A leucine in a loop, just beyond a run of helical glutamates, marked out this largely charged site on the 8-oxo-dGTP diphosphatase of Bifidobacteriaceae. Nothing here was measured: structures and binding effects alike were predicted by computation.

Target sequence: MTNNLIAVVGAAIIQNGRILCAQRGSGKQLDGLWEFPGGKIEAGETPEVALEREIREELLCHIEVDRKICTSQYRYSFGTVELTTFVCHLLDDKPHLTEHKKFAWVEPNRLSDLEWAPVDQEAVRLLSENLQGADVLDEEGK

Starting minibinder, 92 residues: GVVRARKRTIRQMRAVKRVIRALLRQIDAAEAIIARNGHRHPAHNQHLRRIIAALEAQAEPYRQRYRALRKRLKALRRLERQLRQRQRQRNQ

Predicted structure:
Amino acid sequence: MTNNLIAVVGAAIIQNGRILCAQRGSGKQLDGLWEFPGGKIEAGETPEVALEREIREELLCHIEVDRKICTSQYRYSFGTVELTTFVCHLLDDKPHLTEHKKFAWVEPNRLSDLEWAPVDQEAVRLLSENLQGADVLDEEGK
Amino acid sequence: GVVRARKRTIRQMRAVKRVIRALLRQIDAAEAIIARNGHRHPAHNQHLRRIIAALEAQAEPYRQRYRALRKRLKALRRLERQLRQRQRQRNQ
């Protein structure tokens, strides 16, 4: 099967029980929809290395990649996106806008208030279900 | 070549990033004071908001340059992948 498969990584950056959500900027595919920040995996990179690099470039901060949440696929008109989403933690700086329209730090039970890009929706569901109302957030988010 | 251009672009992005970070640190410091003041010092907070607006205006052209450099970096990475693909095909 010849397909235009686009392998990308996304960061669910968790801090103080909230998750960093980013709104896609004007003039991009899926304009105005929300996503976990990230980008394409380049040749020779592991997914974790790609994610660390993308966050340094997009958000001007450093993260530790913790654990994988899921790998999702969605067929868009421009190609099939395969997104692997990870739980991540900030190391040194707070995130700053470069290309996204805006950020929001969102509690898990409020994630569904945002309009998400289709490929991100599985990770959103899992984060909502696994973190909503659970004491695990307090222990992991410390 | 492509490798030299990629490395130069990364150096340029780092230089612009340092300017942006310096401006953002000043914005963050001013915002922290506003948060600490709450409603108790409205004239001071108004002054700080004017400072923040000026700093955001200063940062915007650097953000635009950073975005342009990042677009160039992505294009150079794409070209580099294409050249590696041609080398592999030639060696087969």

The binder's first helix laid Lys17 and Arg21 beside that leucine, the target's Leu60, while Leu24 and Asp28 met the target's His96 and Lys94, respectively. Its second helix presented Tyr66 and the arginines at 67, 70, 77 and 81 to a glutamate-rich surface. Each round made substitutions in the best design so far, the incumbent.

## Round 1: positions 21 and 77

What R21Y+R77G did to predicted binding was weaken it. The binder's Arg21 had hydrogen-bonded to the target's Leu60 backbone and paired with Asp93, while Arg77 had formed a salt bridge with the target's Glu57. The variant could not be placed reliably, and neither substitution could be blamed alone.

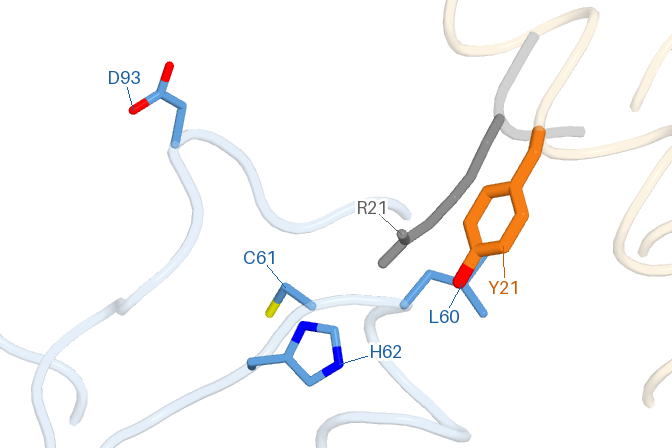
R21Y near the target's Leu60, Cys61, His62 and Asp93, with the old side chain gray, the new one orange and target residues blue. Here and below, any dashes link polar atoms that lie close in one sampled model; the description keeps to bonds found in a majority of the models.

## Round 2: position 77

When the binder carried R77A, its computed affinity fell, and its placement became uncertain. Arginine had lain against the target's Glu42 and Arg53 and paired with Glu57. Its reach and charge apparently outweighed any repulsion from Arg53.

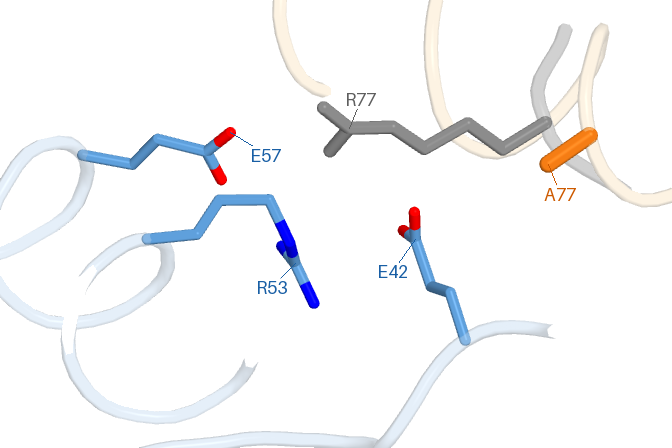
R77A beside the target's Glu42, Arg53 and Glu57.

## Round 3: positions 66 and 67

In the model, Y66N+R67T appeared to compromise binding severely. The binder's Tyr66 had rested on the target's Glu57, Leu60 and Thr98 and hydrogen-bonded to the Glu57 backbone, while Arg67 had bonded to the backbone of Thr98. The shorter replacements probably could not span those distances, though no dependable complex emerged to show it.

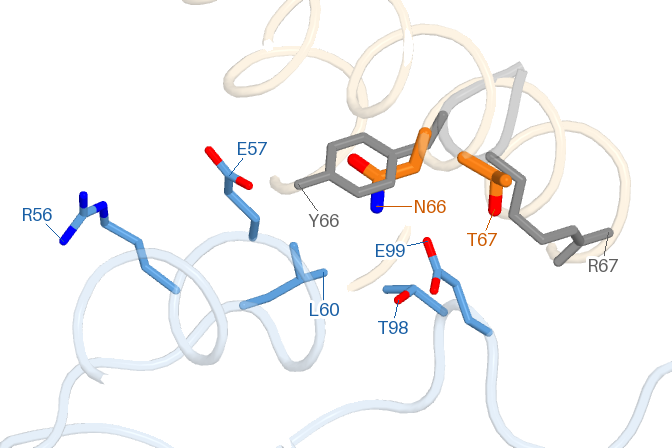
Y66N+R67T with the target's Arg56, Glu57, Leu60, Thr98 and Glu99.

## Round 4: position 20

As far as predicted binding went, I20Y was beneficial, and it entered the incumbent. Isoleucine on the first helix had only grazed the target's Leu60; tyrosine packed against it and hydrogen-bonded to the Leu97 backbone. A ring tipped with a hydroxyl seemed well suited to a nonpolar patch bordered by accessible main chain. Elsewhere, the binder's Arg63 engaged the target's Thr98, and its Arg67 paired with the target's Glu99, against which its Arg70 no longer packed.

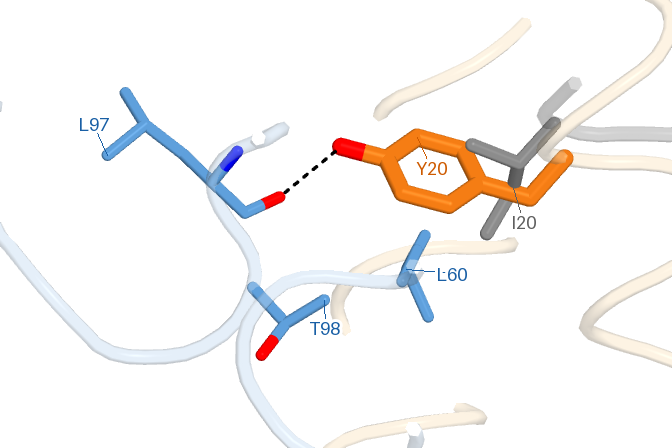
I20Y with the target's Leu60, Leu97 and Thr98.

## Round 5: positions 28 and 66

Modelled affinity after D28T+Y66P stood far below that of the incumbent, with no trustworthy pose. The binder's Asp28 had paired with the target's Lys94 and hydrogen-bonded to His96. Threonine removed that charge, while proline removed the ring at 66 and may have distorted the second helix.

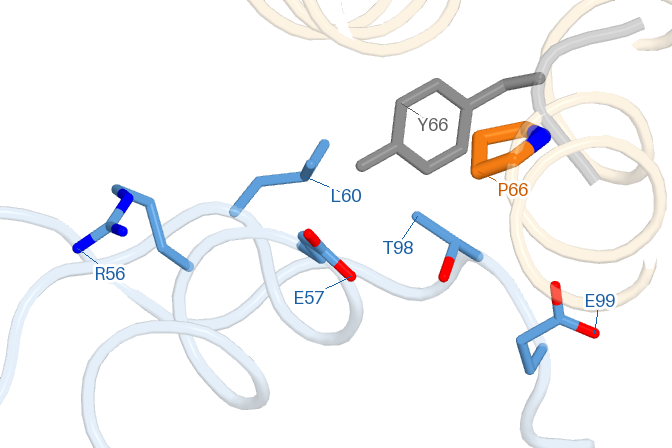
Y66P, laid onto the earlier design's pose, with the target's Arg56, Glu57, Leu60, Thr98 and Glu99.

## Round 6: position 24

The computed effect of L24N on binding was unfavorable. Both leucine and asparagine lay against the target's His96, so the contacts did not explain the decline.

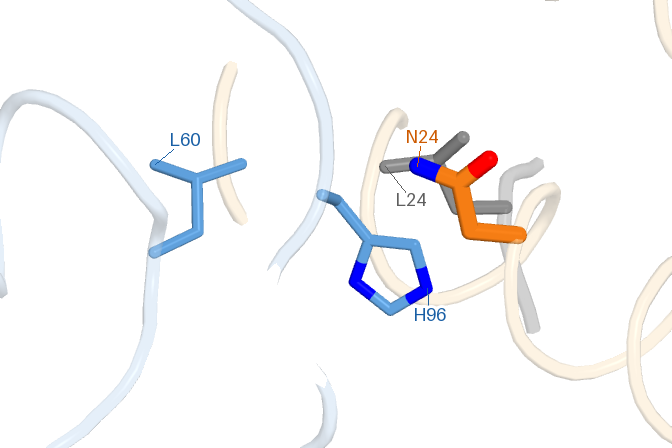
L24N near the target's Leu60 and His96.

## Round 7: position 66

What Y66M did to predicted binding was weaken it greatly, leaving no reliable arrangement of the partners. Methionine was hydrophobic but lacked tyrosine's flat ring and a hydroxyl for the target's Glu57 backbone. Nonpolar character alone seemed insufficient.

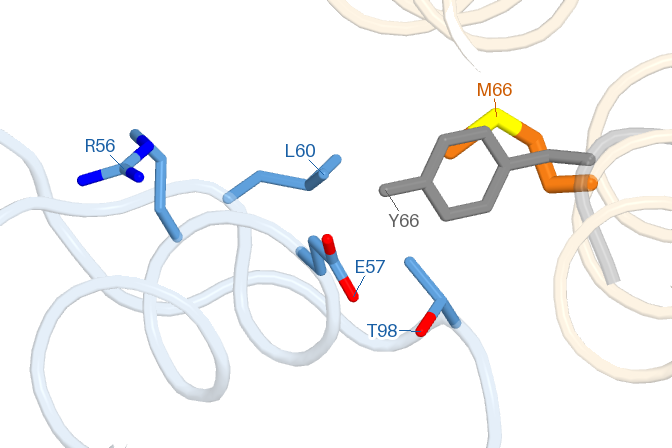
Y66M, superposed on the earlier design's pose, with the target's Arg56, Glu57, Leu60 and Thr98.

## Round 8: position 66

With Y66Q in the binder, expected affinity fell. The binder adopted a different pose, in which glutamine merely brushed the target's Glu64 and Asp66. A flexible hydrogen-bond donor apparently could not hold tyrosine's place among the target's Glu57, Leu60 and Thr98.

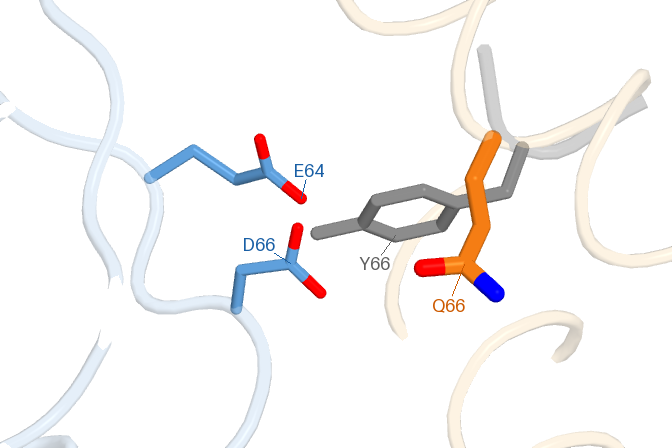
Y66Q, with the old binder laid onto the new pose, near the target's Glu64 and Asp66.

## Round 9: position 77

By computation, R77V appeared to compromise binding badly, and the complex could not be modelled with confidence. Valine could not replace the salt bridge to the target's Glu57, and its beta-branched shape, generally unwelcome in helices, may have added to the cost.

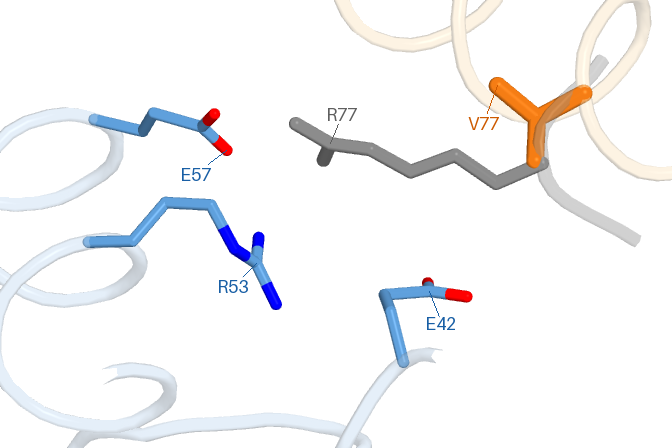
R77V with the target's Glu42, Arg53 and Glu57.

## Round 10: position 66

For predicted binding, Y66V was highly detrimental. No convincing pose remained, presumably because valine could neither cover the target's Leu60 and Thr98 as the ring had nor bond to the Glu57 backbone.

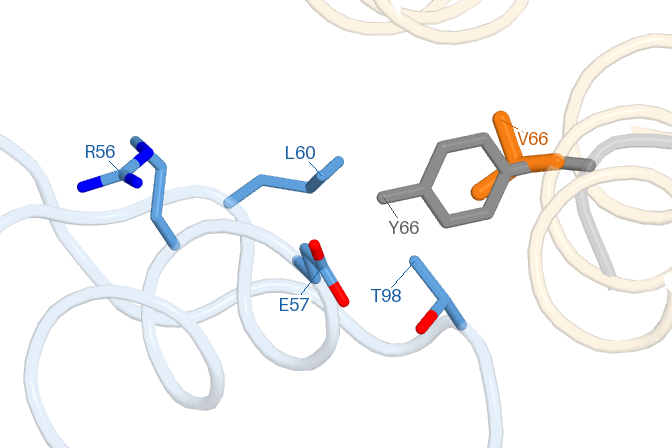
Y66V among the target's Arg56, Glu57, Leu60 and Thr98.

## Round 11: position 70

Computed affinity after R70Y stood about level with that of the incumbent, which was retained. Arginine had formed salt bridges with the target's Glu54, Glu57, Glu58 and Glu99; tyrosine hydrogen-bonded to Glu54 and Glu57 and lay against Glu57, Glu58 and Glu99. The binder's Arg67 gained a bond to the target's Thr98 backbone, and its Lys74 paired with Glu99, though near the target's like-charged Lys28. The new interactions plausibly offset the lost charge.

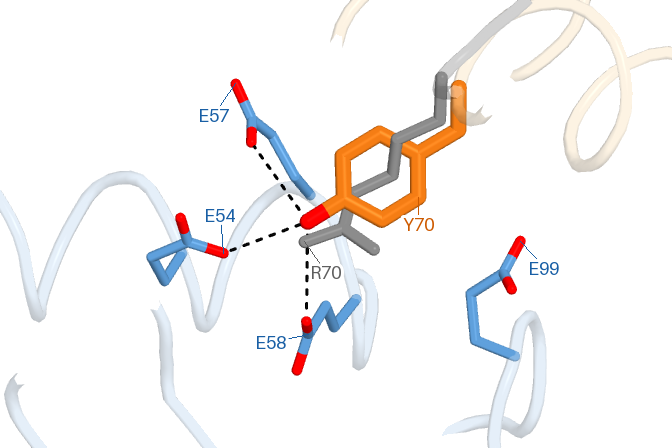
R70Y facing the target's Glu54, Glu57, Glu58 and Glu99.

## Round 12: positions 24 and 70

The predicted effect of L24T+R70W was strongly unfavorable, and the binder had no secure placement. Threonine may have covered the target's His96 poorly, or tryptophan may have crowded the glutamates that arginine had engaged; the effects could not be separated.

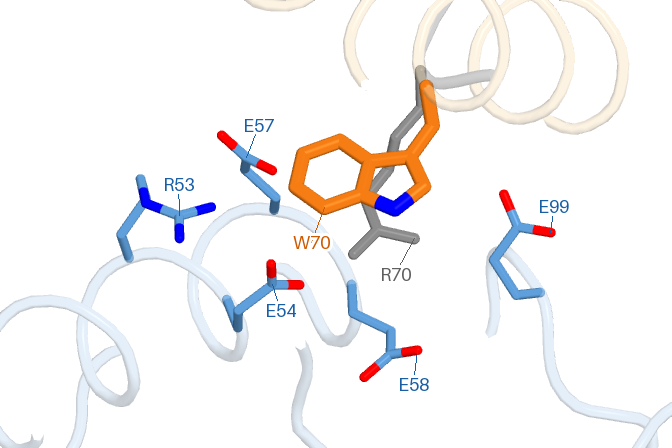
R70W, laid onto the earlier design's pose, with the target's Arg53, Glu54, Glu57, Glu58 and Glu99.

## Round 13: position 81

What R81Y did to modelled binding was strengthen it, and it joined I20Y in the incumbent. Far along the second helix, a salt bridge with the target's Glu42 gave way to packing against Ala43. Exposed ion pairs compete with water, so covering a small nonpolar surface may have been worth more.

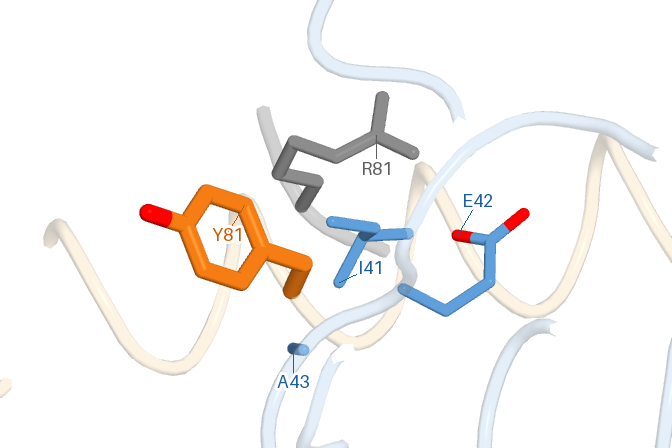
R81Y beside the target's Ile41, Glu42 and Ala43.

## Round 14: position 21

When the binder carried R21I, its predicted affinity rose, and the substitution was kept. Arginine had paired with the target's Asp93, whereas isoleucine settled against Leu60. Better burial of that leucine probably paid for the lost salt bridge. The gain came even though the binder's Asp28 lost its packing on the target's Lys94 and its bond to His96, and the binder's Arg70 neared the target's Arg53.

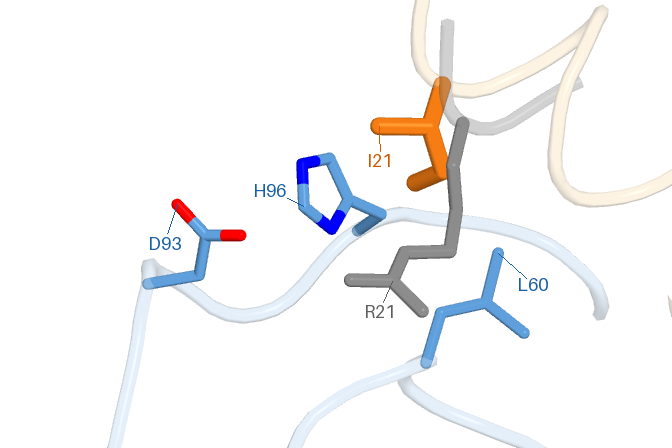
R21I with the target's Leu60, Asp93 and His96.

## Round 15: positions 24 and 77

In the calculations, L24A+R77L appeared to compromise binding heavily, yielding no credible complex. Alanine offered less surface to the target's His96, and leucine could not maintain arginine's salt bridges with the target's Glu42 and Glu57. This agreed with earlier losses at binder position 77 without isolating the cause.

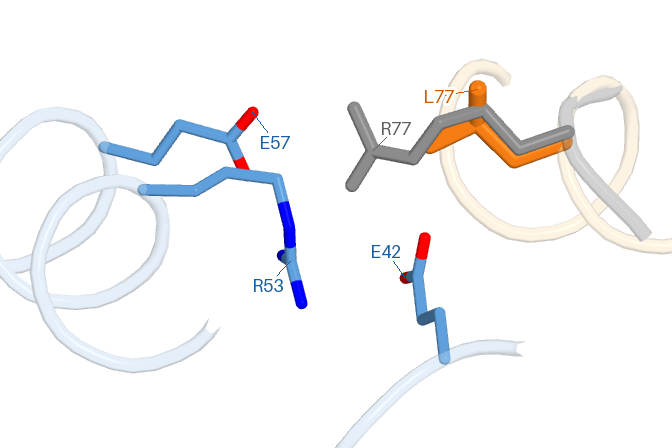
R77L, superposed on the earlier design's pose, with the target's Glu42, Arg53 and Glu57.

## Round 16: positions 10 and 24

Predicted affinity after I10E+L24N stood above that of the incumbent, and both substitutions were carried forward. Asparagine kept leucine's packing against the target's His96 and added a hydrogen bond to it, while binder position 10 made no persistent contact before or after. L24N alone had fared worse in round 6, before Ile21 and Tyr81 were present. The difference could have come from Glu10, the altered background or both.

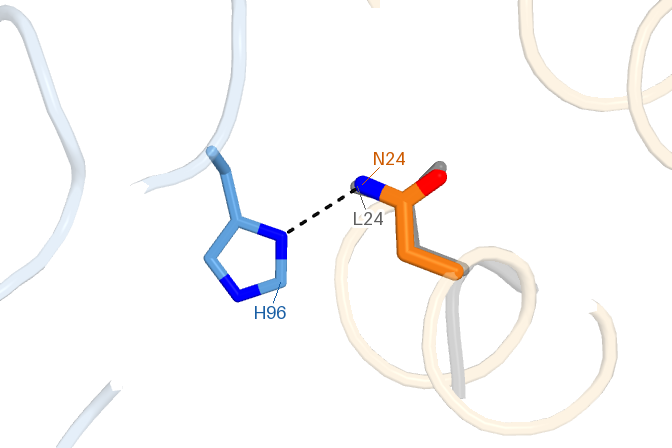
L24N beside the target's His96.

## Round 17: position 21

As far as computed binding went, I21V was essentially neutral, and isoleucine stayed. It had by now been touching both Leu60 and His96 of the target; valine retained only His96. A smaller hydrophobic group apparently sufficed.

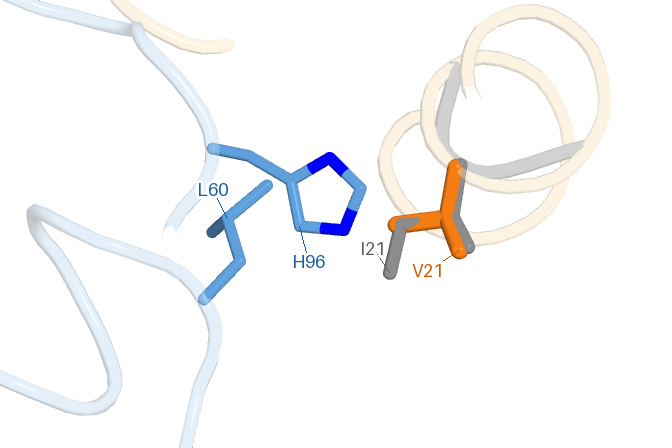
I21V near the target's Leu60 and His96.

## Round 18: position 21

The modelled effect of I21S was unfavorable. Serine held no lasting contact with the target's Leu60 or His96, and the binder's Asn24 lost its hydrogen bond to His96, although its Asp28 gained one. The binder's Arg78 also approached the target's like-charged Lys40. Together with the valine result, this suggested that position 21 benefited from some nonpolar bulk.

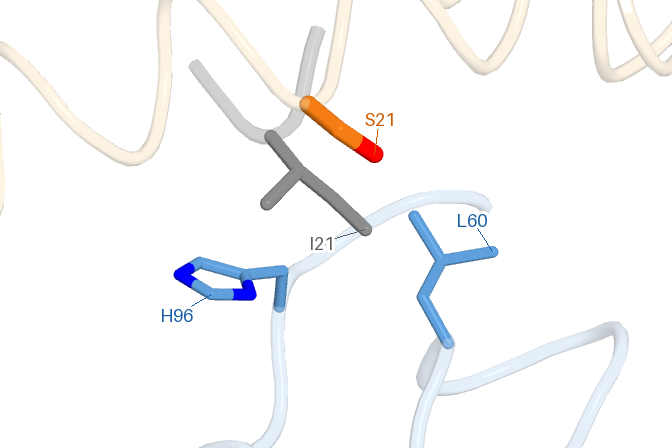
I21S near the target's Leu60 and His96.

## Round 19: position 67

R67N left predicted binding much as it was, and the incumbent remained. Arginine had lain against the target's Thr98 and Glu99 and paired with the latter; asparagine touched Thr98 and hydrogen-bonded to its backbone. The binder's Arg70 took up a salt bridge with Glu99, which may have compensated.

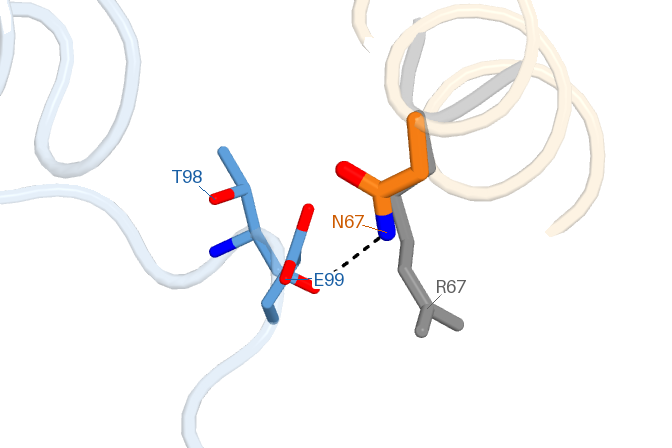
R67N with the target's Thr98 and Glu99.

## The resulting design

The best design was that of round 16, carrying I10E+I20Y+R21I+L24N+R81Y. It was predicted to bind far better than the start, with a confidently modelled interface.

Final sequence: GVVRARKRTERQMRAVKRVYIALNRQIDAAEAIIARNGHRHPAHNQHLRRIIAALEAQAEPYRQRYRALRKRLKALRRLEYQLRQRQRQRNQ

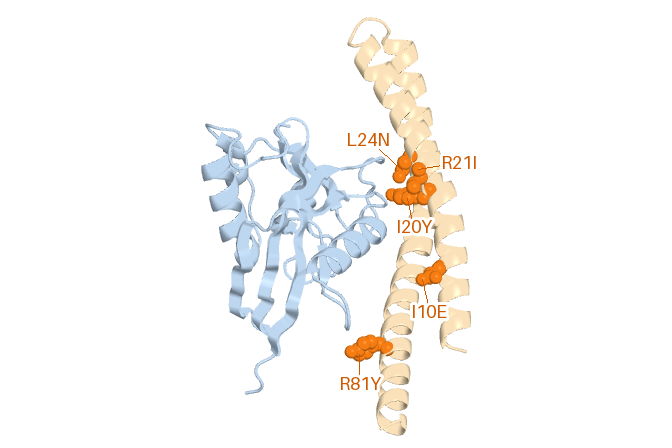
The whole final complex, with the target pale blue, the binder pale orange and side chains that differ from the start as orange spheres.

On the binder's second helix, the predictions favored keeping Tyr66, with its ring against the target's Leu60 and Thr98 and its hydrogen bond to the Glu57 backbone, and Arg77, reaching the target's Glu42 and Glu57. Binder positions 67 and 70 were more forgiving, separately accepting asparagine and tyrosine, which could still form hydrogen bonds. At 81, tyrosine against the target's Ala43 was preferred to a salt bridge.

On the first helix, the predictions favored covering the target's Leu60 and His96: a tyrosine at binder position 20 that also reached the target's backbone, and isoleucine or valine at 21. Asn24 was favored only in the company of Glu10 and the other retained substitutions. The choices to avoid were serine at 21, shorter uncharged side chains at 77, and nonaromatic replacements at 66, whether polar or hydrophobic.